# Fitting a nanobody to ribosomal protein bS16c

How does a binder cover exposed hydrocarbon without stranding the polar groups beside it? That is the problem posed by this site on small ribosomal subunit protein bS16c from Cyanophora paradoxa, where aliphatic side chains and tyrosine rings lie among positive charges and hydroxyl groups.

Target sequence: MVKLRLKRYGRKGQVTYRIVAMNNLSRRDGKAIEELGFYNPRTNESSLNIANIKRRIEQGAQPTNTVRYILAKANIL

Starting nanobody: AVQLQASGGGFVQPGGSLRLSCAASGFTDPIFYSGWFRQAPGKEREFVSSIFFIVGHINYADSVKGRFTISRDNSKNTVYLQMNSLRAEDTATYYCAKDFLTPDGSPYTYWGQGTQVTVSS

Computed backbone of the complex, before any changes:
């Protein structure tokens, strides 16, 4: 099962957030299948790959509660 | 100590203008959403306007489109609501809210204290 998850990346003081597709099993710290968006709160730079997010969800990917909340705020769900 | 302070309310005649501001201080978690909401006596709180910082998306309630404008300063710690062509129906307590991400990626909302807007002839 594929999950859409928000992951924190980067080093101390330069954290970014990414929305990623990942396998459900034991992959919390593993590699993402696909990067679907990012947010750099320090620079306010961001992007969302809306088409691929929608495609993944149509194919049965399950967003975590956090990702679902973010997508609802973005008026995507 | 964290603080989310809304200000700028007051009395105004119909057709007038007010500018609300909402400043955040003391927070260490990043903001990803700021919103304005309002509540008139005896009514449920309703959405007015928002900025979603992850894609810069701005939304307005249909009742305020073309009259209200949301904006922010360069730091995004302060958001503004410019309210033009005010009507009696805009009378309410206006609240700001900001959504933050914890280090583990969980969202939470912090609500500011309200500021009163009264539109009356």
């Amino acid at each position: 099962m594929v999950k859409l998850r928000l992951k924190r990346y980067g080093r101390k003081g330069q954290v970014t957030y990414r929305i990623v597709a990942m396998n459900n099993l034991s992959r919390r710290d593993g590699k993402a299948i696909e990067e679907l968006g990012f947010y750099n709160p320090r620079t306010n730079e961001s992007s969302l790959n809306i088409a691929n997010i929608k495609r993944r969800i149509e194919q049965g990917a399950q967003p975590t509660n956090t990702v679902r909340y973010i997508l609802a705020k973005a008026n995507i769900l | 100590a964290v603080q989310l302070q809304a200000s700028g309310g007051g009395f105004v005649q119909p057709g007038g203008s007010l500018r609300l501001s909402c400043a955040a201080s003391g927070f260490t978690d990043p903001i990803f959403y700021s919103g304005w909401f309002r509540q008139a006596p005896g009514k449920e709180r309703e959405f007015v306007s928002s900025i979603f910082f992850i894609v810069g998306h701005i939304n307005y309630a249909d009742s305020v489109k073309g009259r209200f404008t949301i904006s922010r300063d360069n730091s995004k710690n302060t958001v503004y609501l410019q309210m033009n062509s005010l009507r009696a129906e805009d009378t309410a307590t206006y609240y700001c809210a900001k959504d933050f991400l914890t280090p583990d990626g969980s969202p939470y909302t912090y609500w500011g204290q309200g500021t009163q807007v009264t539109v009356s002839s």

All structures and outcomes here are computed rather than measured, so real binding may differ. Residues are numbered sequentially along each chain, not by an antibody scheme, and CDR1 to CDR3 are the binder's variable loops. Each design is built on and compared with the running best, initially the starting nanobody.

## P30Y/Y33E/F53N/T109F

Problem: Is P30Y/Y33E/F53N/T109F predicted to harm binding?

Solution: Yes, it is likely harmful and is dropped. The edits span all three CDRs, but neither this design nor the start can be placed reliably on the target, so contacts cannot explain the result.

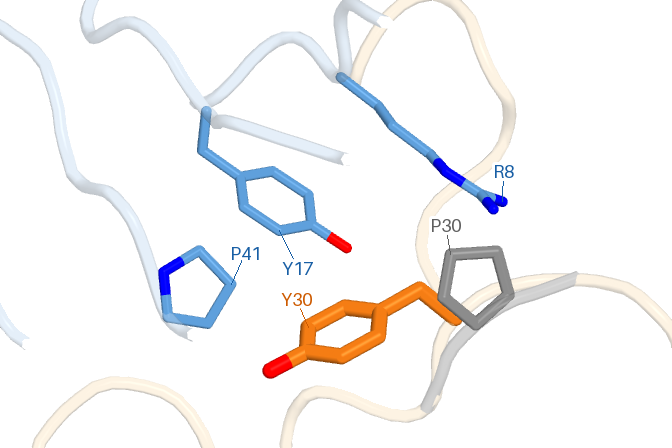
P30Y near target R8, Y17 and P41, with the old binder laid onto the new pose, the old side chain gray, the new one orange and target residues blue. Throughout, dashed lines are the polar contacts of just the one model drawn; the text goes by what most predictions agree on, which may be fewer bonds.

## V55I

Problem: If the binder carried V55I, would its predicted binding get stronger?

Solution: No, it is expected to stay about the same. This CDR2 side chain grows by one carbon, the binder's placement remains uncertain, and the start stays the running best.

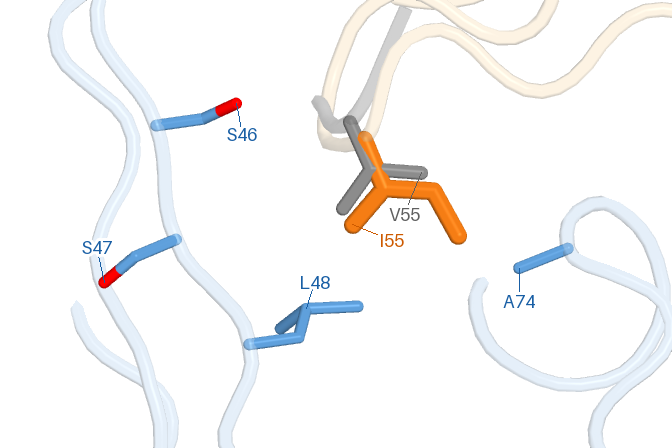
V55I with target S46, S47, L48 and A74.

## F52V/P103D

Problem: Would F52V/P103D tighten or loosen the modelled grip?

Solution: Tighten it slightly in the prediction, making this the running best. The binder now has a credible placement, with V52 in CDR2 resting against target helix residues K73 and A74, and D103 in CDR3 grazing target R8. Neither edit can take the credit alone.

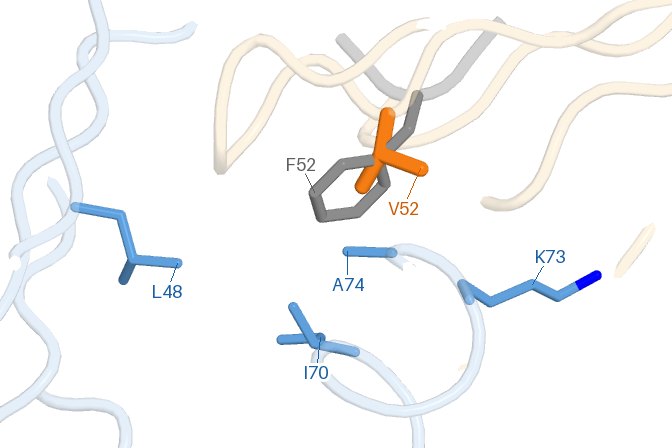
F52V with target L48, I70, K73 and A74.

## V52F/P107V

Problem: Is V52F/P107V expected to harm binding?

Solution: No, it is likely neutral and is not kept. The binder's F52 adds target I70 to its contacts with K73 and A74, while V107 in CDR3 reaches target T66 as well as Y69. Elsewhere, hydrogen bonds shift and binder F32 and F53 lose packing, which may offset the gains.

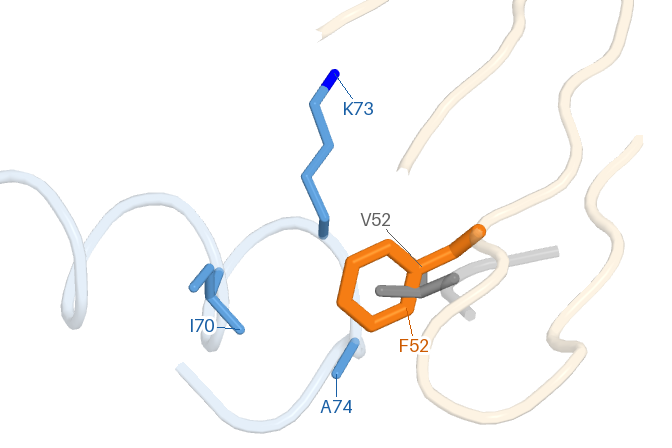
V52F with target I70, K73 and A74.

## L101I

Problem: With L101I, would computed binding get stronger?

Solution: No, it is predicted to stay about level, so leucine remains. Either isomer at this CDR3 position lies against target L6, suggesting that the contact tolerates a change in branching.

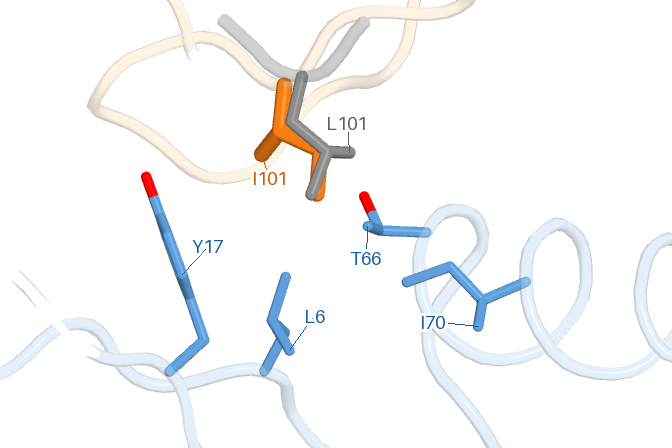
L101I with target L6, Y17, T66 and I70.

## V52F

Problem: Would V52F alone tighten or loosen the predicted grip?

Solution: Likely neither, and the running best stands. The ring again reaches target I70, but binder I54 trades that residue for target L48. The extra bulk seems to redistribute packing without improving it.

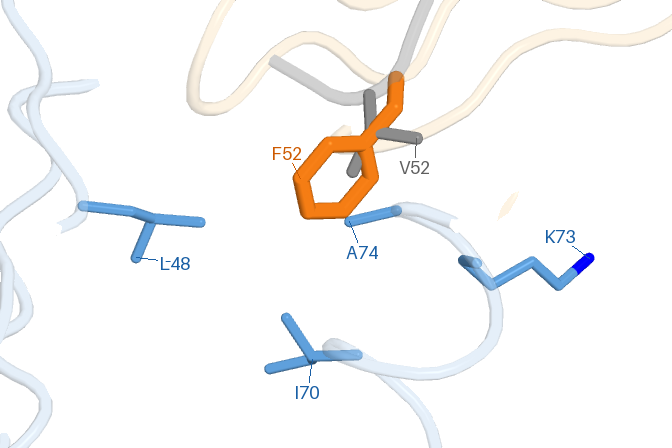
V52F with target L48, I70, K73 and A74.

## I54L

Problem: Is I54L predicted to be harmful to binding?

Solution: No, it is likely neutral, and isoleucine stays. In CDR2, leucine keeps the contacts with target Y39 and I70 and adds L6 and I19, while binder G56 loses its backbone hydrogen bond to target S46. Touching more residues brings no clear advantage here.

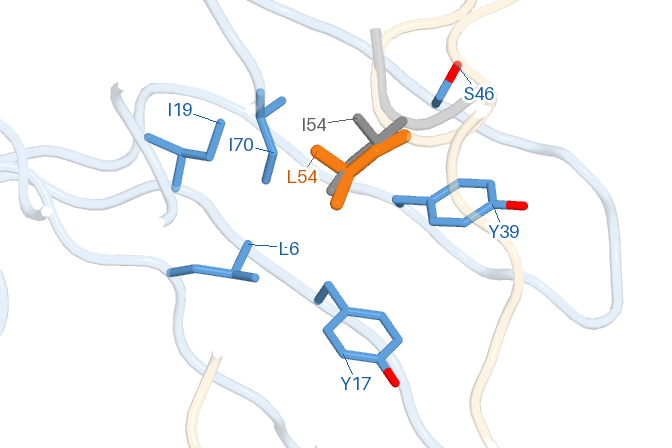
I54L with target L6, Y17, I19, Y39, S46 and I70.

## G105L

Problem: If the binder carried G105L, would its modelled binding get stronger?

Solution: Yes, it is predicted to get far stronger, and this becomes the running best. Glycine at this CDR3 position only brushes target T66. Leucine settles against target strand residues L6 and Y17, and its backbone hydrogen-bonds to T66. It probably shields nonpolar surface that glycine cannot cover, anchoring the loop.

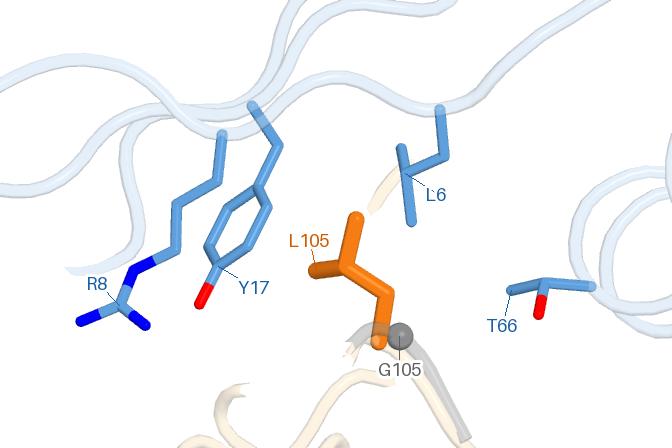
G105L with target L6, R8, Y17 and T66.

## P30V/N59M/D99Y/D103Y

Problem: Would P30V/N59M/D99Y/D103Y tighten or loosen the computed grip?

Solution: Loosen it greatly, by prediction, so the edits are dropped. In CDR3, D99 and D103 form salt bridges with target K73 and R8 respectively. The tyrosines hydrogen-bond to those partners but cannot pair with their charges. In CDR2, M59 replaces a hydrogen bond to the target's A74 backbone with packing, and in CDR1, V30 adds target P41. Lost polar pairing is a plausible cause, though no edit is isolated.

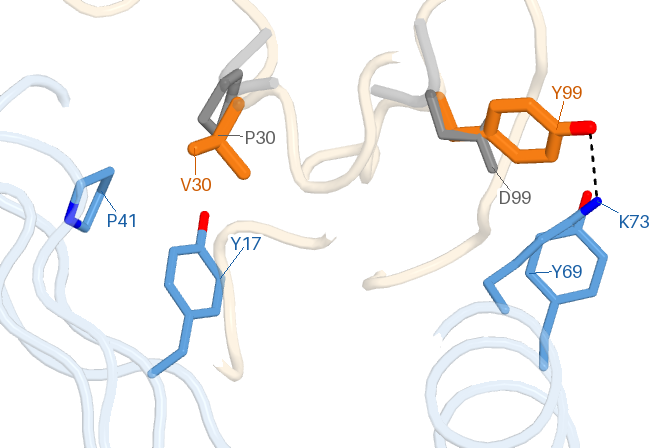
D99Y and P30V with target Y17, P41, Y69 and K73.

## P30W

Problem: Is P30W expected to harm binding?

Solution: Yes, it is likely harmful, and proline stays. Proline rests on target Y17, whereas tryptophan also hydrogen-bonds to it and reaches target P41. Yet binder V52, F53 and I54 each lose a contact. Replacing the compact, rigid proline may disturb how CDR2 sits.

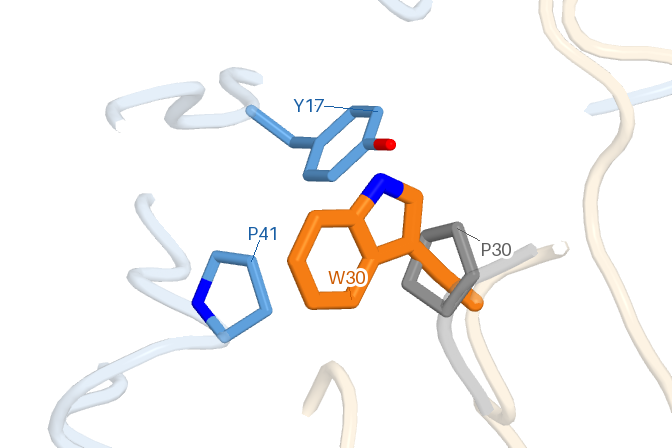
P30W with target Y17 and P41.

## V52F/V55L/D103G/P107V

Problem: With V52F/V55L/D103G/P107V, would predicted binding get stronger?

Solution: Yes, a slight gain is expected, and all four edits enter the running best. Binder F52 extends from target K73 and A74 to Y69 and I70. Binder L55 keeps target L48 and adds packing and a backbone hydrogen bond at S46. Binder G103 gives up the salt bridge to target R8 but retains the backbone hydrogen bond, and V107 takes proline's place against target Y69. The gain belongs to the combination, which suggests that a charge at 103 is dispensable.

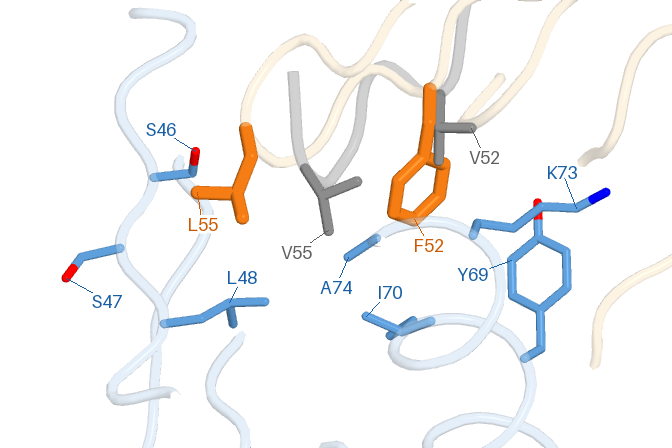
V55L and V52F with target S46, S47, L48, Y69, I70, K73 and A74, the old binder laid onto the new pose.

## F32L

Problem: Would F32L tighten or loosen the modelled grip?

Solution: Tighten it, according to the prediction, and the edit is carried forward. Phenylalanine in CDR1 touches target Y17 and Y39, while leucine sits against Y39 and Y69. Binder P30 also gains packing on target Y17 and P41, so the smaller side chain may leave its neighbor room to settle.

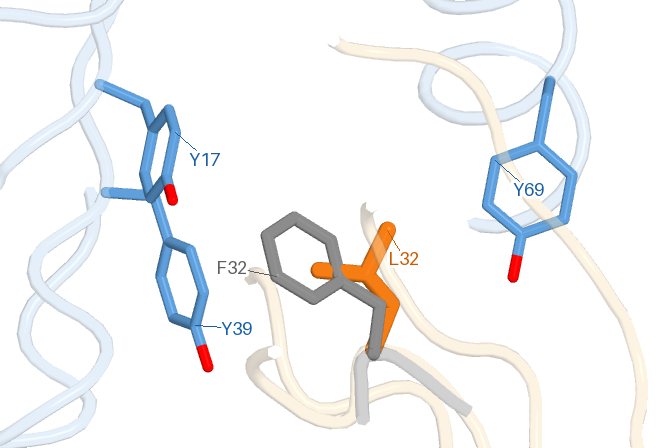
F32L with target Y17, Y39 and Y69.

## F53N

Problem: Is F53N predicted to harm binding?

Solution: Yes, though likely only slightly, and it is not kept. The CDR2 phenylalanine merely skims target Y39, N44 and S46, and asparagine gains a hydrogen bond to N44. However, binder P30 leaves target Y17, framework K76 no longer packs against target N44, and binder G103 loses its bond to target R8. These losses may outweigh the new bond.

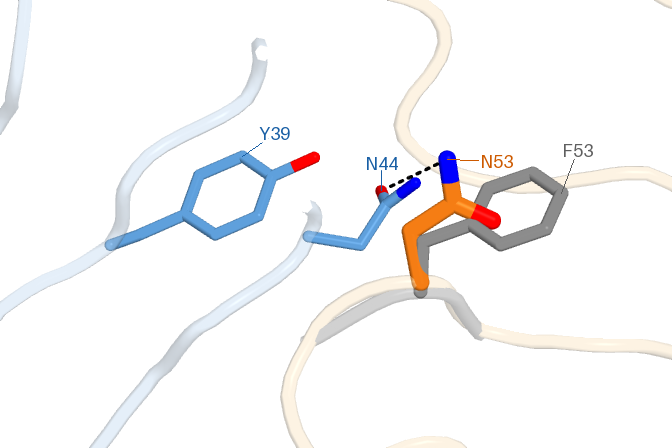
F53N with target Y39 and N44.

## F52H/H57I

Problem: If the binder carried F52H/H57I, would its computed binding get stronger?

Solution: No, it is predicted to weaken sharply, and both edits are dropped. Beforehand, binder F52 covers target Y69, I70, K73 and A74, and its CDR2 neighbor H57 touches A74. Afterward, no reliable placement emerges. Polar histidine may suit that helix face poorly, but H57I could also be responsible.

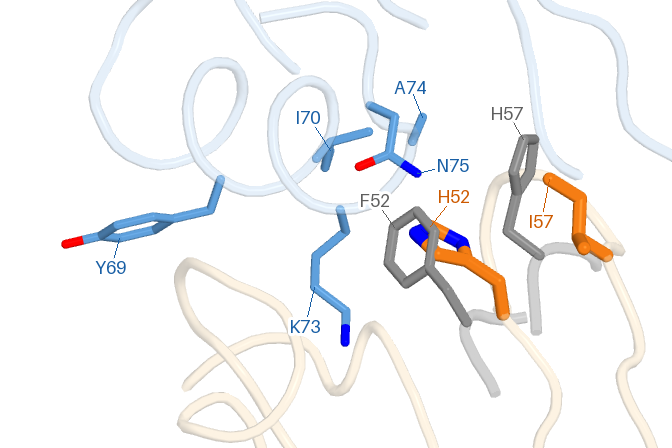
F52H and H57I with target Y69, I70, K73, A74 and N75.

## P30L/I31W

Problem: Would P30L/I31W tighten or loosen the predicted grip?

Solution: It is expected to loosen it, so the running best stands. Binder L30 adds target Y39 to Y17 and P41, but binder L32 loses Y39. Binder I31 hardly reaches that tyrosine, and W31 finds no lasting partner. The added bulk may displace useful packing.

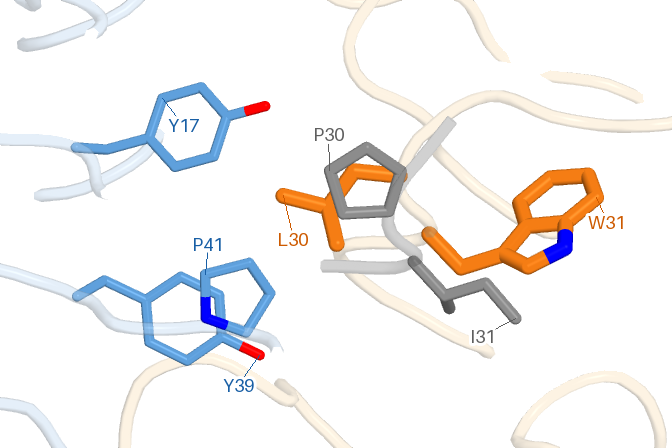
P30L and I31W with target Y17, Y39 and P41.

## L55G/V107I

Problem: Is L55G/V107I expected to harm binding?

Solution: No, it is likely neutral and is not carried forward. Binder G55 loses leucine's contact with target L48 but keeps the backbone hydrogen bond to S46, which needs no binder side chain. Binder I107 touches target T66 as well as Y69, possibly compensating.

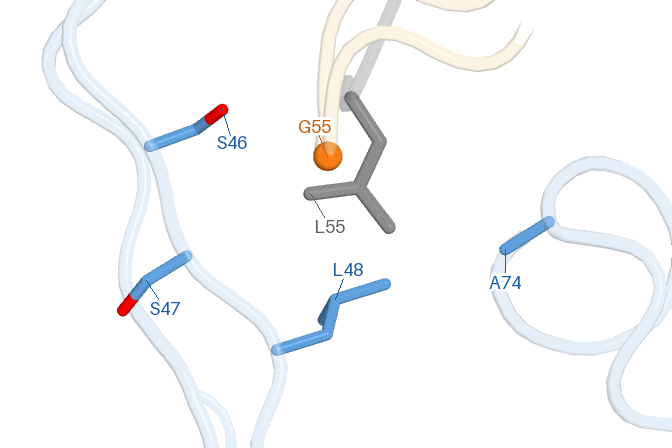
L55G with target S46, S47, L48 and A74.

## H57Y/D99E

Problem: With H57Y/D99E, would modelled binding get stronger?

Solution: No, it is predicted to weaken, and the pair is dropped. Binder position 57 moves from target A74 to N75, where tyrosine packs and hydrogen-bonds. Binder E99 keeps aspartate's contacts with target Y69 and adds a salt bridge to K73, which the running best no longer has. Binder L105 loses target K7, but the contacts do not clearly explain the decline.

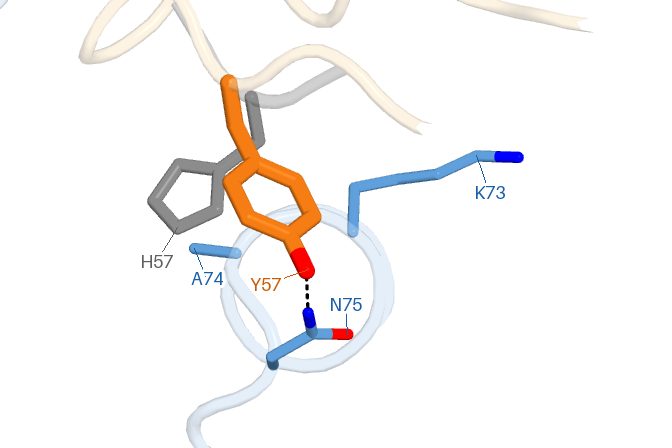
H57Y with target K73, A74 and N75.

## What the predictions favor

The best design overall is the one completed by F32L, which differs from the start by F32L/V55L/P103G/G105L/P107V. It is predicted to bind far better than the start, and its interface is modelled with confidence.

Final sequence: AVQLQASGGGFVQPGGSLRLSCAASGFTDPILYSGWFRQAPGKEREFVSSIFFILGHINYADSVKGRFTISRDNSKNTVYLQMNSLRAEDTATYYCAKDFLTGDLSVYTYWGQGTQVTVSS

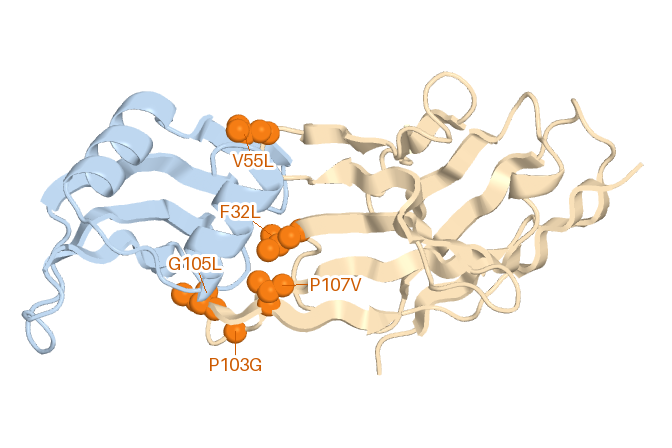
The whole final complex, with the target pale blue, the binder pale orange and side chains that differ from the start as orange spheres.

The predictions favor a largely nonpolar interface. The clearest preferences are for leucine at binder 105, against target L6, K7 and Y17, and leucine over phenylalanine at 32, against target Y39 and Y69. Proline at 30 fares better than every design replacing it, and a hydrophobic residue at 52 covers the target helix from Y69 to A74. Aliphatic side chains at binder 54, 101 and 107 complete the packing and tolerate similar replacements.

The favored design draws polar support from the binder backbone at 55, 103 and 105, bonded to target S46, R8 and T66 respectively, and from binder D99, bonded to target Y69.

The predictions argue against tryptophan at binder 30 and, mildly, asparagine at 53. Histidine at 52 and replacements of H57 or D99 also look unfavorable, although that evidence comes only from combined edits. An extra contact is best judged alongside what the rest of the binder gives up to make it.